# Side-chain replacements in an antibody Fv against ribosomal protein uL24

The target was uL24, a protein of the large subunit of the bacterial ribosome. The site lay in its C-terminal part, where strands and loops presented a mix of charged, polar and hydrophobic side chains. All structures and binding effects described here were computed, and none was measured in a laboratory.

Target sequence: MKKIRKGDKVKVIAGNDRGREGDVMRVYPNIERIIVKGVGIITRHQRPTQRQREGGIIEREGTIPLSNVLLICPECDRPTRVGFTVLETGEKLRLCKQCGQSFD

Starting Fv: VH: QVQLVQSGAEVKKPGASVKVSCKASGYTFTDFNIHWVRQAPGQGLEWMGWISAYSGNPNYAQKFQGRVTMTRDTSISTAYMELSRLRSDDTAVYYCARRQNFGTPPNFFGIAYWGQGTLVTVSS VL: DIQMTQSPSSLSASVGDRVTITCRASQSIKGGLNWYQQKPGKAPKLLIYAASSLQSGVPSRFSGSGSGTDFTLTISSLQPEDFATYYCQQDFSRTRTFGQGTKVEIK

A model of the two together, with the target as the first chain:
Amino acid sequence: MKKIRKGDKVKVIAGNDRGREGDVMRVYPNIERIIVKGVGIITRHQRPTQRQREGGIIEREGTIPLSNVLLICPECDRPTRVGFTVLETGEKLRLCKQCGQSFD
Amino acid sequence: QVQLVQSGAEVKKPGASVKVSCKASGYTFTDFNIHWVRQAPGQGLEWMGWISAYSGNPNYAQKFQGRVTMTRDTSISTAYMELSRLRSDDTAVYYCARRQNFGTPPNFFGIAYWGQGTLVTVSS
Amino acid sequence: DIQMTQSPSSLSASVGDRVTITCRASQSIKGGLNWYQQKPGKAPKLLIYAASSLQSGVPSRFSGSGSGTDFTLTISSLQPEDFATYYCQQDFSRTRTFGQGTKVEIK
């Protein structure tokens, strides 16, 4: 069960984008990196090709380390460490350590 | 004792705006969200949204997107709900509310503390 | 938004009756379901949270059950003070939703 998932809101707590918040677009668990909307913007110089005749500067989100973010709890809106709970039905949910709310 | 005290009743004309206040006491204001729930006469409860007293970020029910603005002032422990472009069907009692303290088990929580309600009447 | 449908919309019952109210979610809400009681002119009162947990100060004749999409509030022996309107409410998604309510009236 992963602590940070696609669609989560996160706060950047380290690195060049410290203090920024955004939605997780993608998680790369094997290398422990993520893409967060509006965070870690990199510039890419794209040369003209047959399919794209106009080259130029392309801006997009690069990856940032998972260790640089905290989940923003959907209930309390606080940056939080994430625990896990198992419901009586055997279903598993994430647990906000700030407010105690379970969430998917 | 947790208390939520709301501003008084309002009478508005269609097209106007209303701003209802909710002053919190008896707890650390920034620790809990403030929910806004309304109830038209003889009708059910309708959740409008919540605001984080911590961050000031709101979450709105889809129905109210574009007409509702929720704000708060942490210096006076007060939340606000403003509804614009009022229609006669916006006539309702408007409640602010807060979830319960931690319970056992700590997994899901309900809305345990409610303001006294503010009647907003929209009539021509 | 997750739709919550209560059944029945109203019912008539006598003191001492067993009353059952159901609530269905349009998608799974796991155990994130609350029940409220409301009397005319009053704010709602939380009865049950997390599908089955009894709020402090609520009589043990109230119980809740269910998970996923189907939930039930039961009043084991209806008392005079239990004539009210009851609402379910999901708090699983960020955008909370209430059911339409169930009015419990004296037969």
């Amino acid at each position: 069960m992963k602590k940070i998932r696609k669609g989560d809101k996160v706060k950047v707590i380290a690195g060049n984008d410290r203090g920024r918040e955004g939605d997780v677009m993608r998680v790369y668990p094997n290398i422990e990196r993520i893409i967060v909307k509006g965070v870690g913007i990199i510039t890419r110089h794209q040369r003209p090709t047959q399919r794209q005749r106009e080259g130029g500067i392309i801006e997009r989100e690069g990856t940032i380390p998972l260790s640089n973010v905290l989940l923003i709890c959907p209930e309390c809106d606080r940056p939080t460490r994430v625990g896990f709970t198992v419901l009586e039905t055997g279903e598993k949910l994430r647990l906000c350590k700030q407010c105690g709310q379970s969430f998917d | 004792q947790v208390q939520l005290v709301q501003s008084g009743a309002e009478v508005k004309k269609p097209g106007a705006s209303v701003k209802v206040s909710c002053k919190a006491s008896g707890y650390t204001f920034t620790d809990f969200n403030i929910h806004w729930v309304r109830q038209a006469p003889g009708q059910g409860l309708e959740w409008m949204g919540w605001i984080s007293a911590y961050s000031g970020n709101p979450n709105y029910a889809q129905k109210f997107q574009g007409r509702v603005t929720m704000t708060r002032d942490t210096s006076i422990s007060t939340a606000y709900m403003e509804l614009s472009r009022l229609r006669s069907d916006d006539t309702a009692v408007y409640y602010c509310a807060r979830r319960q303290n931690f319970g056992t088990p700590p997994n899901f929580f309900g809305i345990a503390y409610w303001g006294q309600g503010t009647l907003v009447t929209v009539s021509s | 938004d997750i739709q919550m449908t209560q059944s029945p919309s109203s019912l008539s019952a006598s003191v001492g009756d067993r009353v059952t109210i159901t609530c269905r979610a349009s998608q799974s809400i796991k155990g994130g379901l609350n029940w409220y009681q409301q009397k005319p002119g009053k704010a709602p009162k939380l009865l049950i949270y997390a599908a089955s947990s009894l709020q402090s100060g609520v009589p043990s004749r109230f119980s809740g059950s269910g998970s996923g999409t189907d939930f039930t509030l039961t009043i084991s022996s209806l008392q005079p003070e239990d004539f009210a309107t009851y609402y379910c409410q999901q708090d699983f998604s960020r955008t909370r939703t209430f059911g339409q309510g169930t009015k419990v009236e004296i037969k």

Numbering runs sequentially along each chain and follows no antibody scheme. Binder residues are marked HC (heavy chain) or LC (light chain), and unmarked residues belong to the target. Each step was compared with the parent sequence, meaning the best design up to that point.

## Step 1: HC Tyr54Gln + LC Arg96His

HC Tyr54 in CDR-H2 lay against Arg78 and Pro79, and LC Arg96 in CDR-L3 formed a salt bridge with Glu75. With these replacements, binding was expected to decrease sharply relative to the parent sequence. The complex could not be modelled reliably. Glutamine lacks the ring's flat surface and histidine is shorter than arginine and mostly neutral, so either could have been responsible.

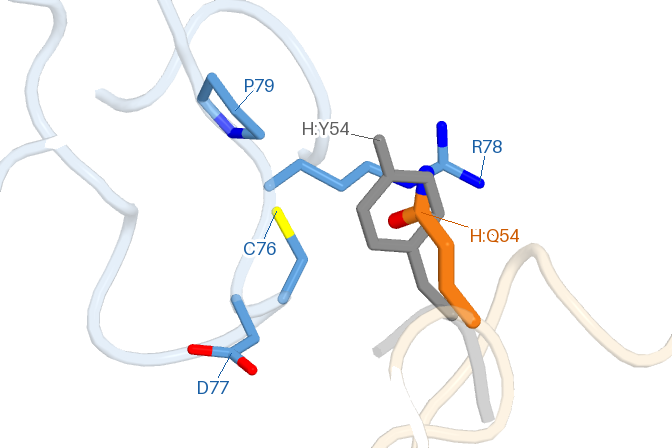
HC Tyr54Gln, laid onto the parent pose near Arg78 and Pro79, with the old side chain gray, the new one orange and target residues blue. Throughout, dashed lines are the polar contacts of just the one model drawn; only those that persist from model to model count as bonds in the text.

## Step 2: HC Thr30Ala + HC Phe108Asn + LC Phe92Leu

HC Thr30 grazed Arg78, HC Phe108 in CDR-H3 rested on Leu87 and Leu93, and LC Phe92 met Asp104. Were the binder to take on all three, the predicted result would be little change in binding, so the parent stayed.

HC Ala30 still grazed Arg78, while HC Asn108 turned to Gln101 and hydrogen-bonded to the Gly100 backbone. LC Leu92 and HC Pro105 reached Leu93 and Leu87, respectively, perhaps covering for the missing ring. Other CDR-H3 contacts, including a backbone bond to Ser102, were lost.

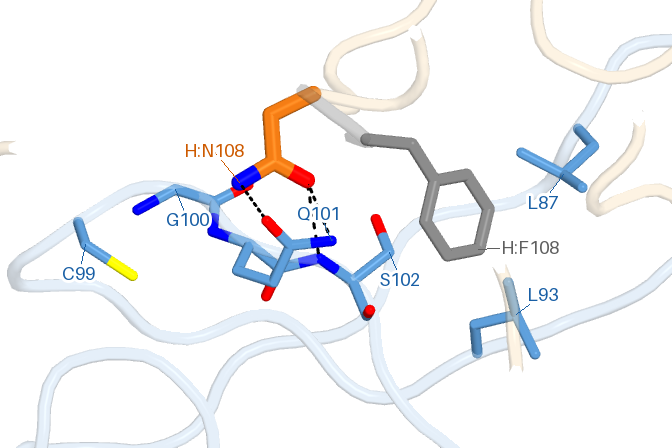
HC Phe108Asn with Leu87, Leu93, Gly100 and Gln101.

## Step 3: HC Asn33Ile + HC Trp50Val + HC Tyr54Phe

HC Asn33 hydrogen-bonded to the Glu75 backbone, HC Trp50 skimmed Pro74, Glu75 and Asp77, and HC Tyr54 covered Arg78 and Pro79. With the parent as baseline, this set greatly lowered predicted affinity. No trustworthy pose emerged. Isoleucine's side chain cannot hydrogen-bond, which offered one possible cause.

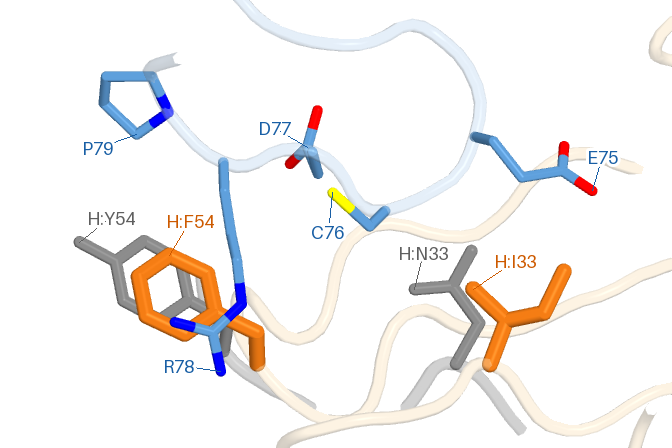
HC Tyr54Phe and HC Asn33Ile near Glu75, Arg78 and Pro79.

## Step 4: HC Asn57Glu + HC Arg99Ile + HC Phe102Trp

HC Asn57 hydrogen-bonded to Asp77 and HC Arg99 to the Cys99 backbone, while HC Phe102 sat against Cys99 and Gly100. Binding of this variant was expected to fall far below the parent's. Its placement was uncertain, but glutamate might have repelled Asp77, and isoleucine could not have supplied arginine's hydrogen bond.

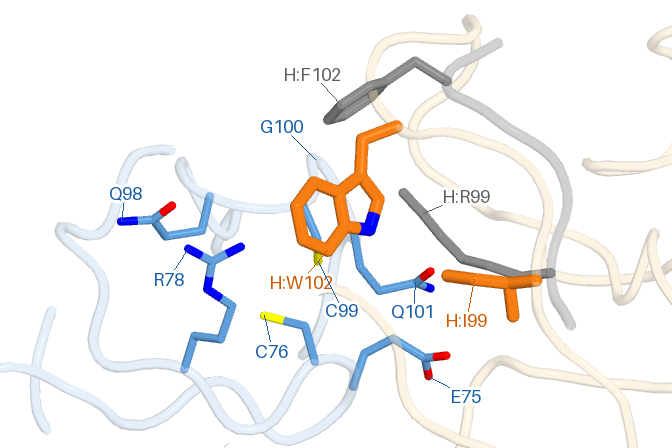
HC Phe102Trp and HC Arg99Ile around Gln98, Cys99 and Gly100.

## Step 5: HC Thr30Gln + HC Trp50Val + LC Arg96Val

HC Thr30 and HC Trp50 touched the target only lightly, whereas LC Arg96 paired with Glu75. Adopting these replacements brought a large predicted loss of binding. No dependable complex was obtained. Leaving Glu75 without its polar partner was a plausible cause, though HC Trp50Val had now appeared in two poor variants.

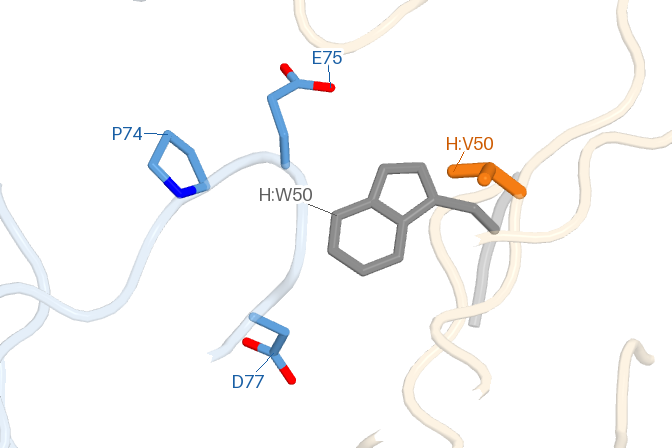
HC Trp50Val beside Pro74, Glu75 and Asp77.

## Step 6: HC Asp31Asn + HC Ser52Asn

HC Asp31 in CDR-H1 formed a salt bridge with Arg78, and HC Ser52 sat close against Asp77. Relative to the parent, the pair cut modelled affinity steeply. The binding geometry was unresolved. One replacement removed a complementary charge, and the other may have crowded a tight spot.

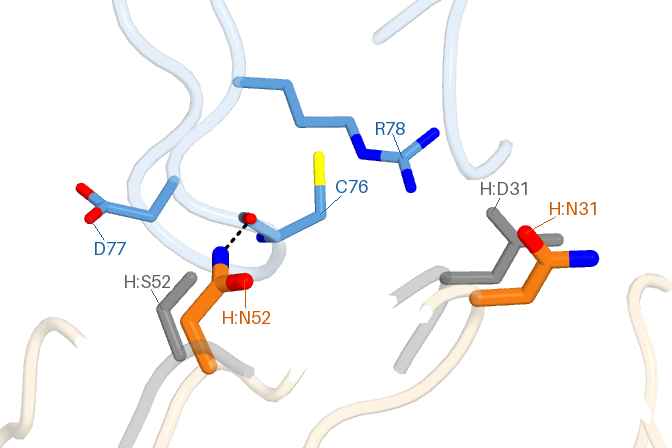
HC Ser52Asn and HC Asp31Asn near Cys76, Asp77 and Arg78.

## Step 7: HC Tyr54Phe + HC Phe108Lys + LC Gly31Asp

HC Tyr54 contacted Arg78 and Pro79, HC Phe108 covered Leu87 and Leu93, and LC Gly31 brushed Leu87. Once these were replaced, binding was expected to decrease greatly. The Fv found no convincing position. Two new charges beside the leucines could have been costly to bury, although loss of the tyrosine hydroxyl could not be excluded.

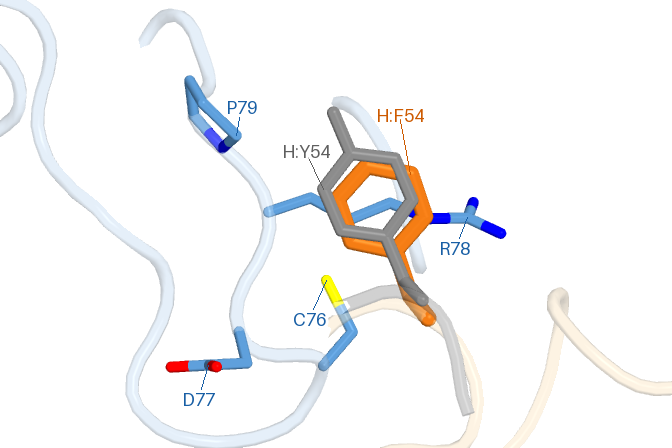
HC Tyr54Phe next to Asp77, Arg78 and Pro79.

## Step 8: HC Tyr54His + LC Lys30Asn

HC Tyr54 leaned on Arg78 and Pro79, and LC Lys30 in CDR-L1 stretched across Leu87, Glu91 and Leu93. Making both replacements produced a heavy predicted loss of binding. The pose was again unreliable. Lysine offers a hydrocarbon stem for leucines and a positive tip for glutamate, a combination that asparagine probably could not imitate.

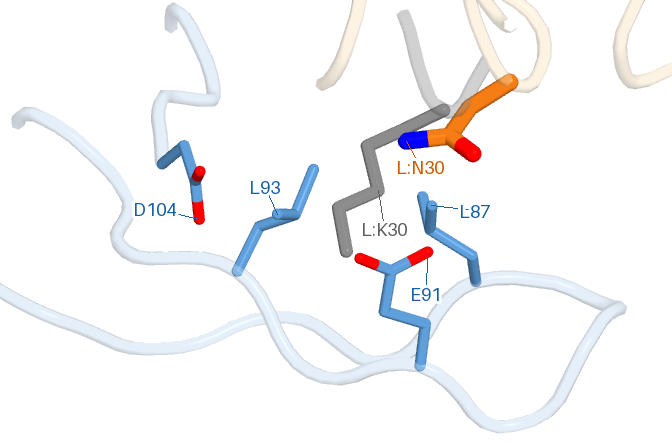
LC Lys30Asn with Leu87, Glu91 and Leu93.

## Step 9: HC Ser52Asn + HC Asn107Asp

HC Ser52 adjoined Asp77, and HC Asn107 shared a backbone-to-backbone hydrogen bond with Ser102. Against the parent, these replacements lowered computed affinity by a wide margin. No credible arrangement was found. Since a backbone bond needs no particular side chain, suspicion fell on the added charge or on the bulk of HC Asn52, also present in step 6.

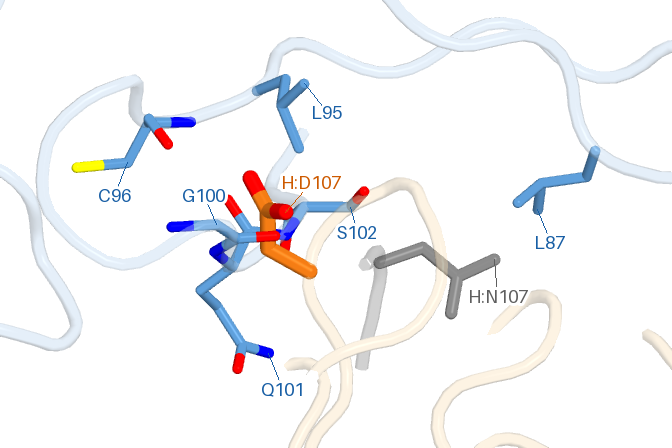
HC Asn107Asp, laid onto the parent pose near Leu95, Gln101 and Ser102.

## Step 10: HC Asp31Glu + HC Arg99Trp + LC Lys30Arg

HC Asp31 paired with Arg78, HC Arg99 bonded to the Cys99 backbone, and LC Lys30 spanned Leu87, Glu91 and Leu93. Binding of this variant was expected to decrease relative to the parent. Its contacts could not be assigned with confidence. Two replacements preserved charge, making tryptophan the most drastic change, though not a proven cause.

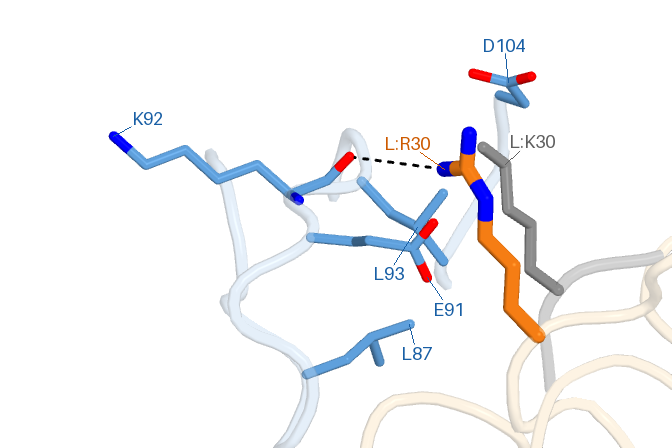
LC Lys30Arg near Leu87, Glu91, Leu93 and Asp104.

## Step 11: HC Trp50Asp + HC Ser55Thr + LC Asp91Gly

HC Trp50 skimmed Pro74, Glu75 and Asp77, HC Ser55 hydrogen-bonded to Asp77, and LC Asp91 brushed Gln101. Together the replacements gave a large predicted improvement in binding, and all three entered the parent sequence.

HC Thr55 kept the hydrogen bond and also pressed against Asp77, presumably through its extra methyl group. The LC Gly91 backbone bonded to Gln101, and LC Arg94 gained a bond to the Pro74 backbone. HC Asp50, however, sat near the like charge of Glu75, so its contacts did not explain the gain. No replacement could be credited alone.

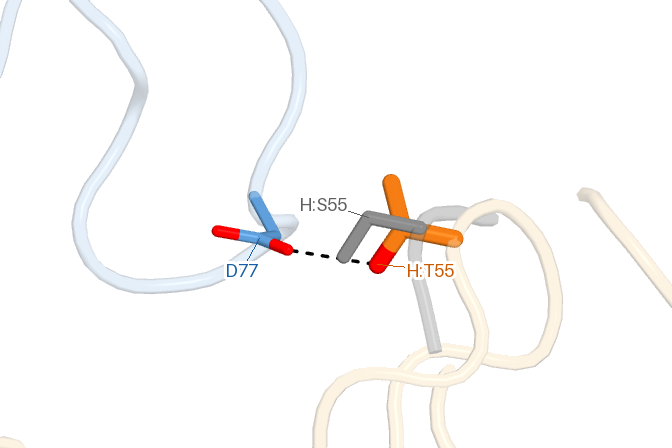
HC Ser55Thr beside Asp77.

## Step 12: HC Tyr54Met + HC Phe102Leu + HC Phe108Arg

In the new parent, HC Tyr54 rested on Arg78, HC Phe102 on Cys99, and HC Phe108 on Leu93 and Ser102. Replacing them lowered predicted affinity drastically. No reliable pose remained. Three rings were lost at once and, as in step 7, a positive charge at HC position 108 may have suited the nearby leucines poorly.

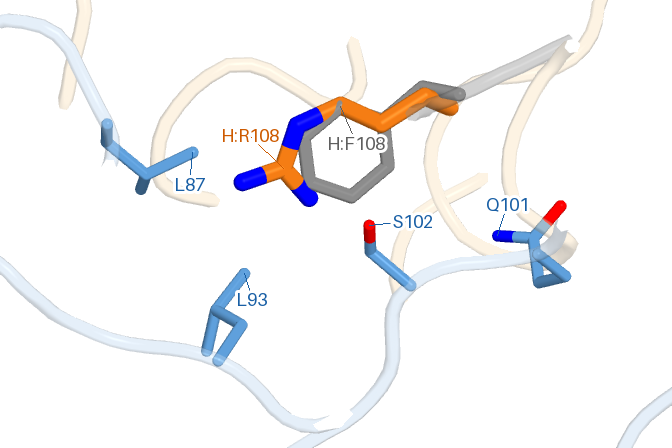
HC Phe108Arg, laid onto the parent pose by Leu87, Leu93 and Ser102.

## Step 13: HC Asp31Pro + LC Phe92Gly

HC Asp31 held its salt bridge to Arg78, and LC Phe92 lay against Asp104. With both replaced, binding was expected to drop far below that of the parent. The Fv adopted a different pose, with HC Pro31 against Thr85 and LC Gly92 making no lasting contact. Losing anchors on both chains may have let it shift.

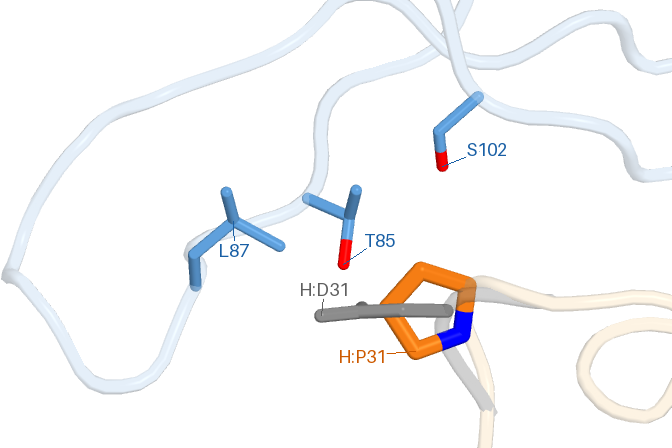
HC Asp31Pro near Thr85, Leu87 and Ser102, with the parent binder laid onto the new pose.

## Step 14: HC Asp31Tyr + HC Arg99Trp

HC Asp31 and HC Arg99 engaged Arg78 and the Cys99 backbone, respectively. Were the binder to take on this pair, the modelled result would be a loss of binding.

HC Tyr31 only grazed Arg78, and HC Trp99 lay against Glu75. HC Phe109 gained contacts with Cys99 and Gln101, and LC Lys30 a salt bridge to Asp104, but these apparently did not make up for the original polar pairings.

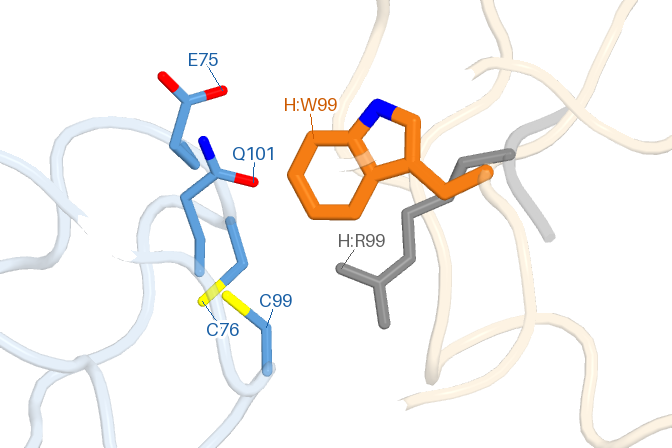
HC Arg99Trp with Glu75, Cys99 and Gln101.

## Step 15: HC Asn107His + HC Phe109Pro

HC Asn107 touched Leu95 and bonded through its backbone to Ser102, while HC Phe109 lay over Gly100 and Gln101. With the parent as baseline, the pair lowered predicted affinity.

HC His107 kept the Ser102 bonds but exchanged Leu95 for Thr85, and HC Pro109 retained the same neighbours. The contacts did not readily explain the decline, though proline may have strained the loop.

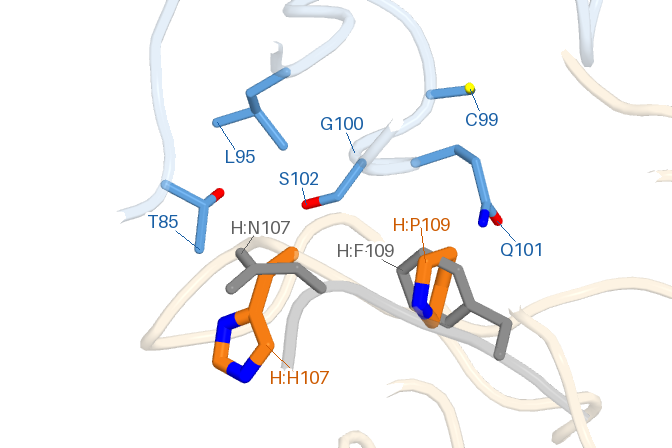
HC Asn107His and HC Phe109Pro near Thr85, Leu95, Gly100, Gln101 and Ser102.

## Step 16: HC Ala53Tyr + HC Thr55Arg + HC Asn57Thr

HC Ala53 had no consistent contact, while HC Thr55 and HC Asn57 both hydrogen-bonded to Asp77. Binding of this variant was expected to stay about level with the parent, which was retained.

HC Tyr53 reached Cys76, HC Thr57 preserved the Asp77 bond, and HC Arg55 formed salt bridges with Glu21 and Asp77. However, that arginine also approached the positive Lys9, and HC Asp31 lost its bridge to Arg78. Gains and losses probably cancelled.

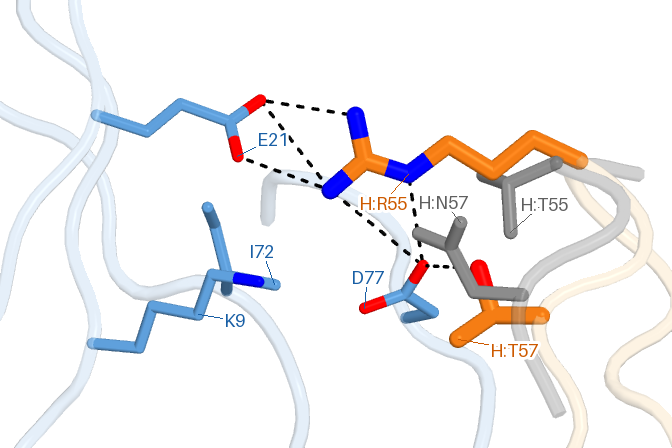
HC Thr55Arg and HC Asn57Thr with Lys9, Glu21 and Asp77.

## Step 17: HC Thr30Asp + HC Phe102Tyr + LC Arg96Tyr

The HC Thr30 backbone bonded to Arg78, HC Phe102 met Cys99, and LC Arg96 paired with Glu75. Introducing these replacements made little predicted difference to binding, and they were not kept.

HC Tyr102 added a hydrogen bond to the Gln98 backbone, and LC Tyr96 hydrogen-bonded to Glu75, suggesting that a long neutral donor could stand in for arginine. HC Asp30 only brushed Arg78, and light-chain bonds to Gln101 and Pro74 disappeared.

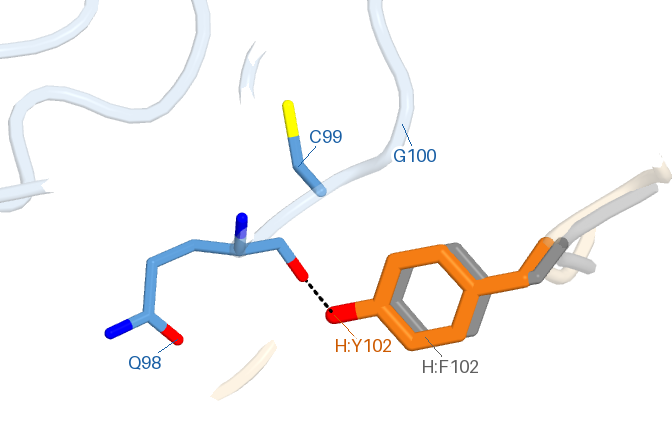
HC Phe102Tyr alongside Gln98, Cys99 and Gly100.

## Step 18: HC Pro106Met + HC Asn107Gly

HC Pro106 had no stable target contact, and HC Asn107 touched Leu95 and bonded to Ser102 through its backbone. Relative to the parent, the pair raised predicted affinity, and both were carried forward.

HC Met106 settled against Leu87 and made a backbone hydrogen bond to Ser102. HC Gly107 gave up Leu95 but kept the backbone-to-backbone bond, while LC Gly91 lost its bond to Gln101. Methionine plausibly supplied hydrophobic reach and glycine flexibility, although their effects were not separated.

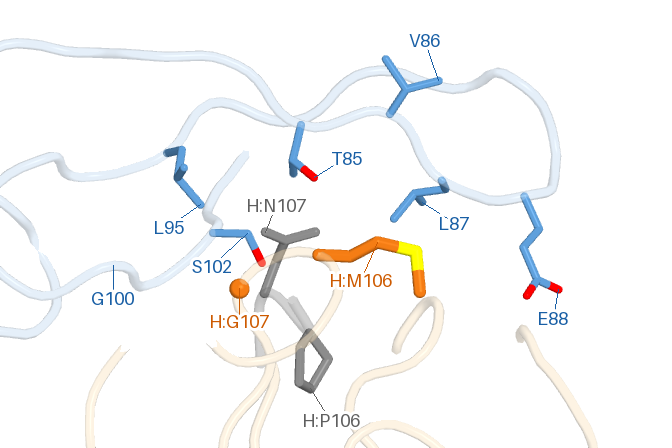
HC Asn107Gly and HC Pro106Met near Leu87, Leu95 and Ser102.

## The final design

The best design carried HC Trp50Asp + HC Ser55Thr + HC Pro106Met + HC Asn107Gly + LC Asp91Gly. It was predicted to bind far better than the starting Fv, with a confidently modelled interface.

Final Fv: VH: QVQLVQSGAEVKKPGASVKVSCKASGYTFTDFNIHWVRQAPGQGLEWMGDISAYTGNPNYAQKFQGRVTMTRDTSISTAYMELSRLRSDDTAVYYCARRQNFGTPMGFFGIAYWGQGTLVTVSS VL: DIQMTQSPSSLSASVGDRVTITCRASQSIKGGLNWYQQKPGKAPKLLIYAASSLQSGVPSRFSGSGSGTDFTLTISSLQPEDFATYYCQQGFSRTRTFGQGTKVEIK

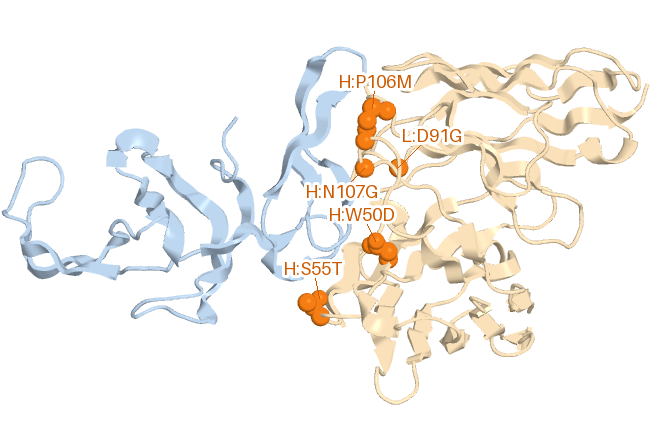
The whole final complex, with the target pale blue, the binder pale orange and side chains that differ from the start as orange spheres.

## What the predictions favored

Every variant combined replacements, so preferences at single positions remained inferences.

Along Glu75 to Arg78, the predictions favored matched polar partners. Asp77 took hydrogen bonds from threonine at HC 55 and asparagine or threonine at HC 57. Glu75 was served by HC Asn33 and a long donor at LC 96, either arginine or tyrosine. Arg78 met HC Asp31 and HC Tyr54, and every variant replacing either fared worse. The small HC Ser52 bonded to the Cys76 backbone.

Along Cys99 to Ser102, they favored arginine at HC 99, phenylalanine or tyrosine at HC 102, phenylalanine at HC 109, and backbone pairing with Ser102, for which glycine at HC 107 sufficed. Leu87 and Leu93 suited hydrophobic cover from HC Met106, HC Phe108 and LC Phe92, together with LC Lys30, whose tip paired with Glu91.

The predictions argued against positive charge at HC 108, glutamate at HC 57, asparagine at HC 52, valine at HC 50 and proline at HC 109, and against removing a polar contact without supplying another partner.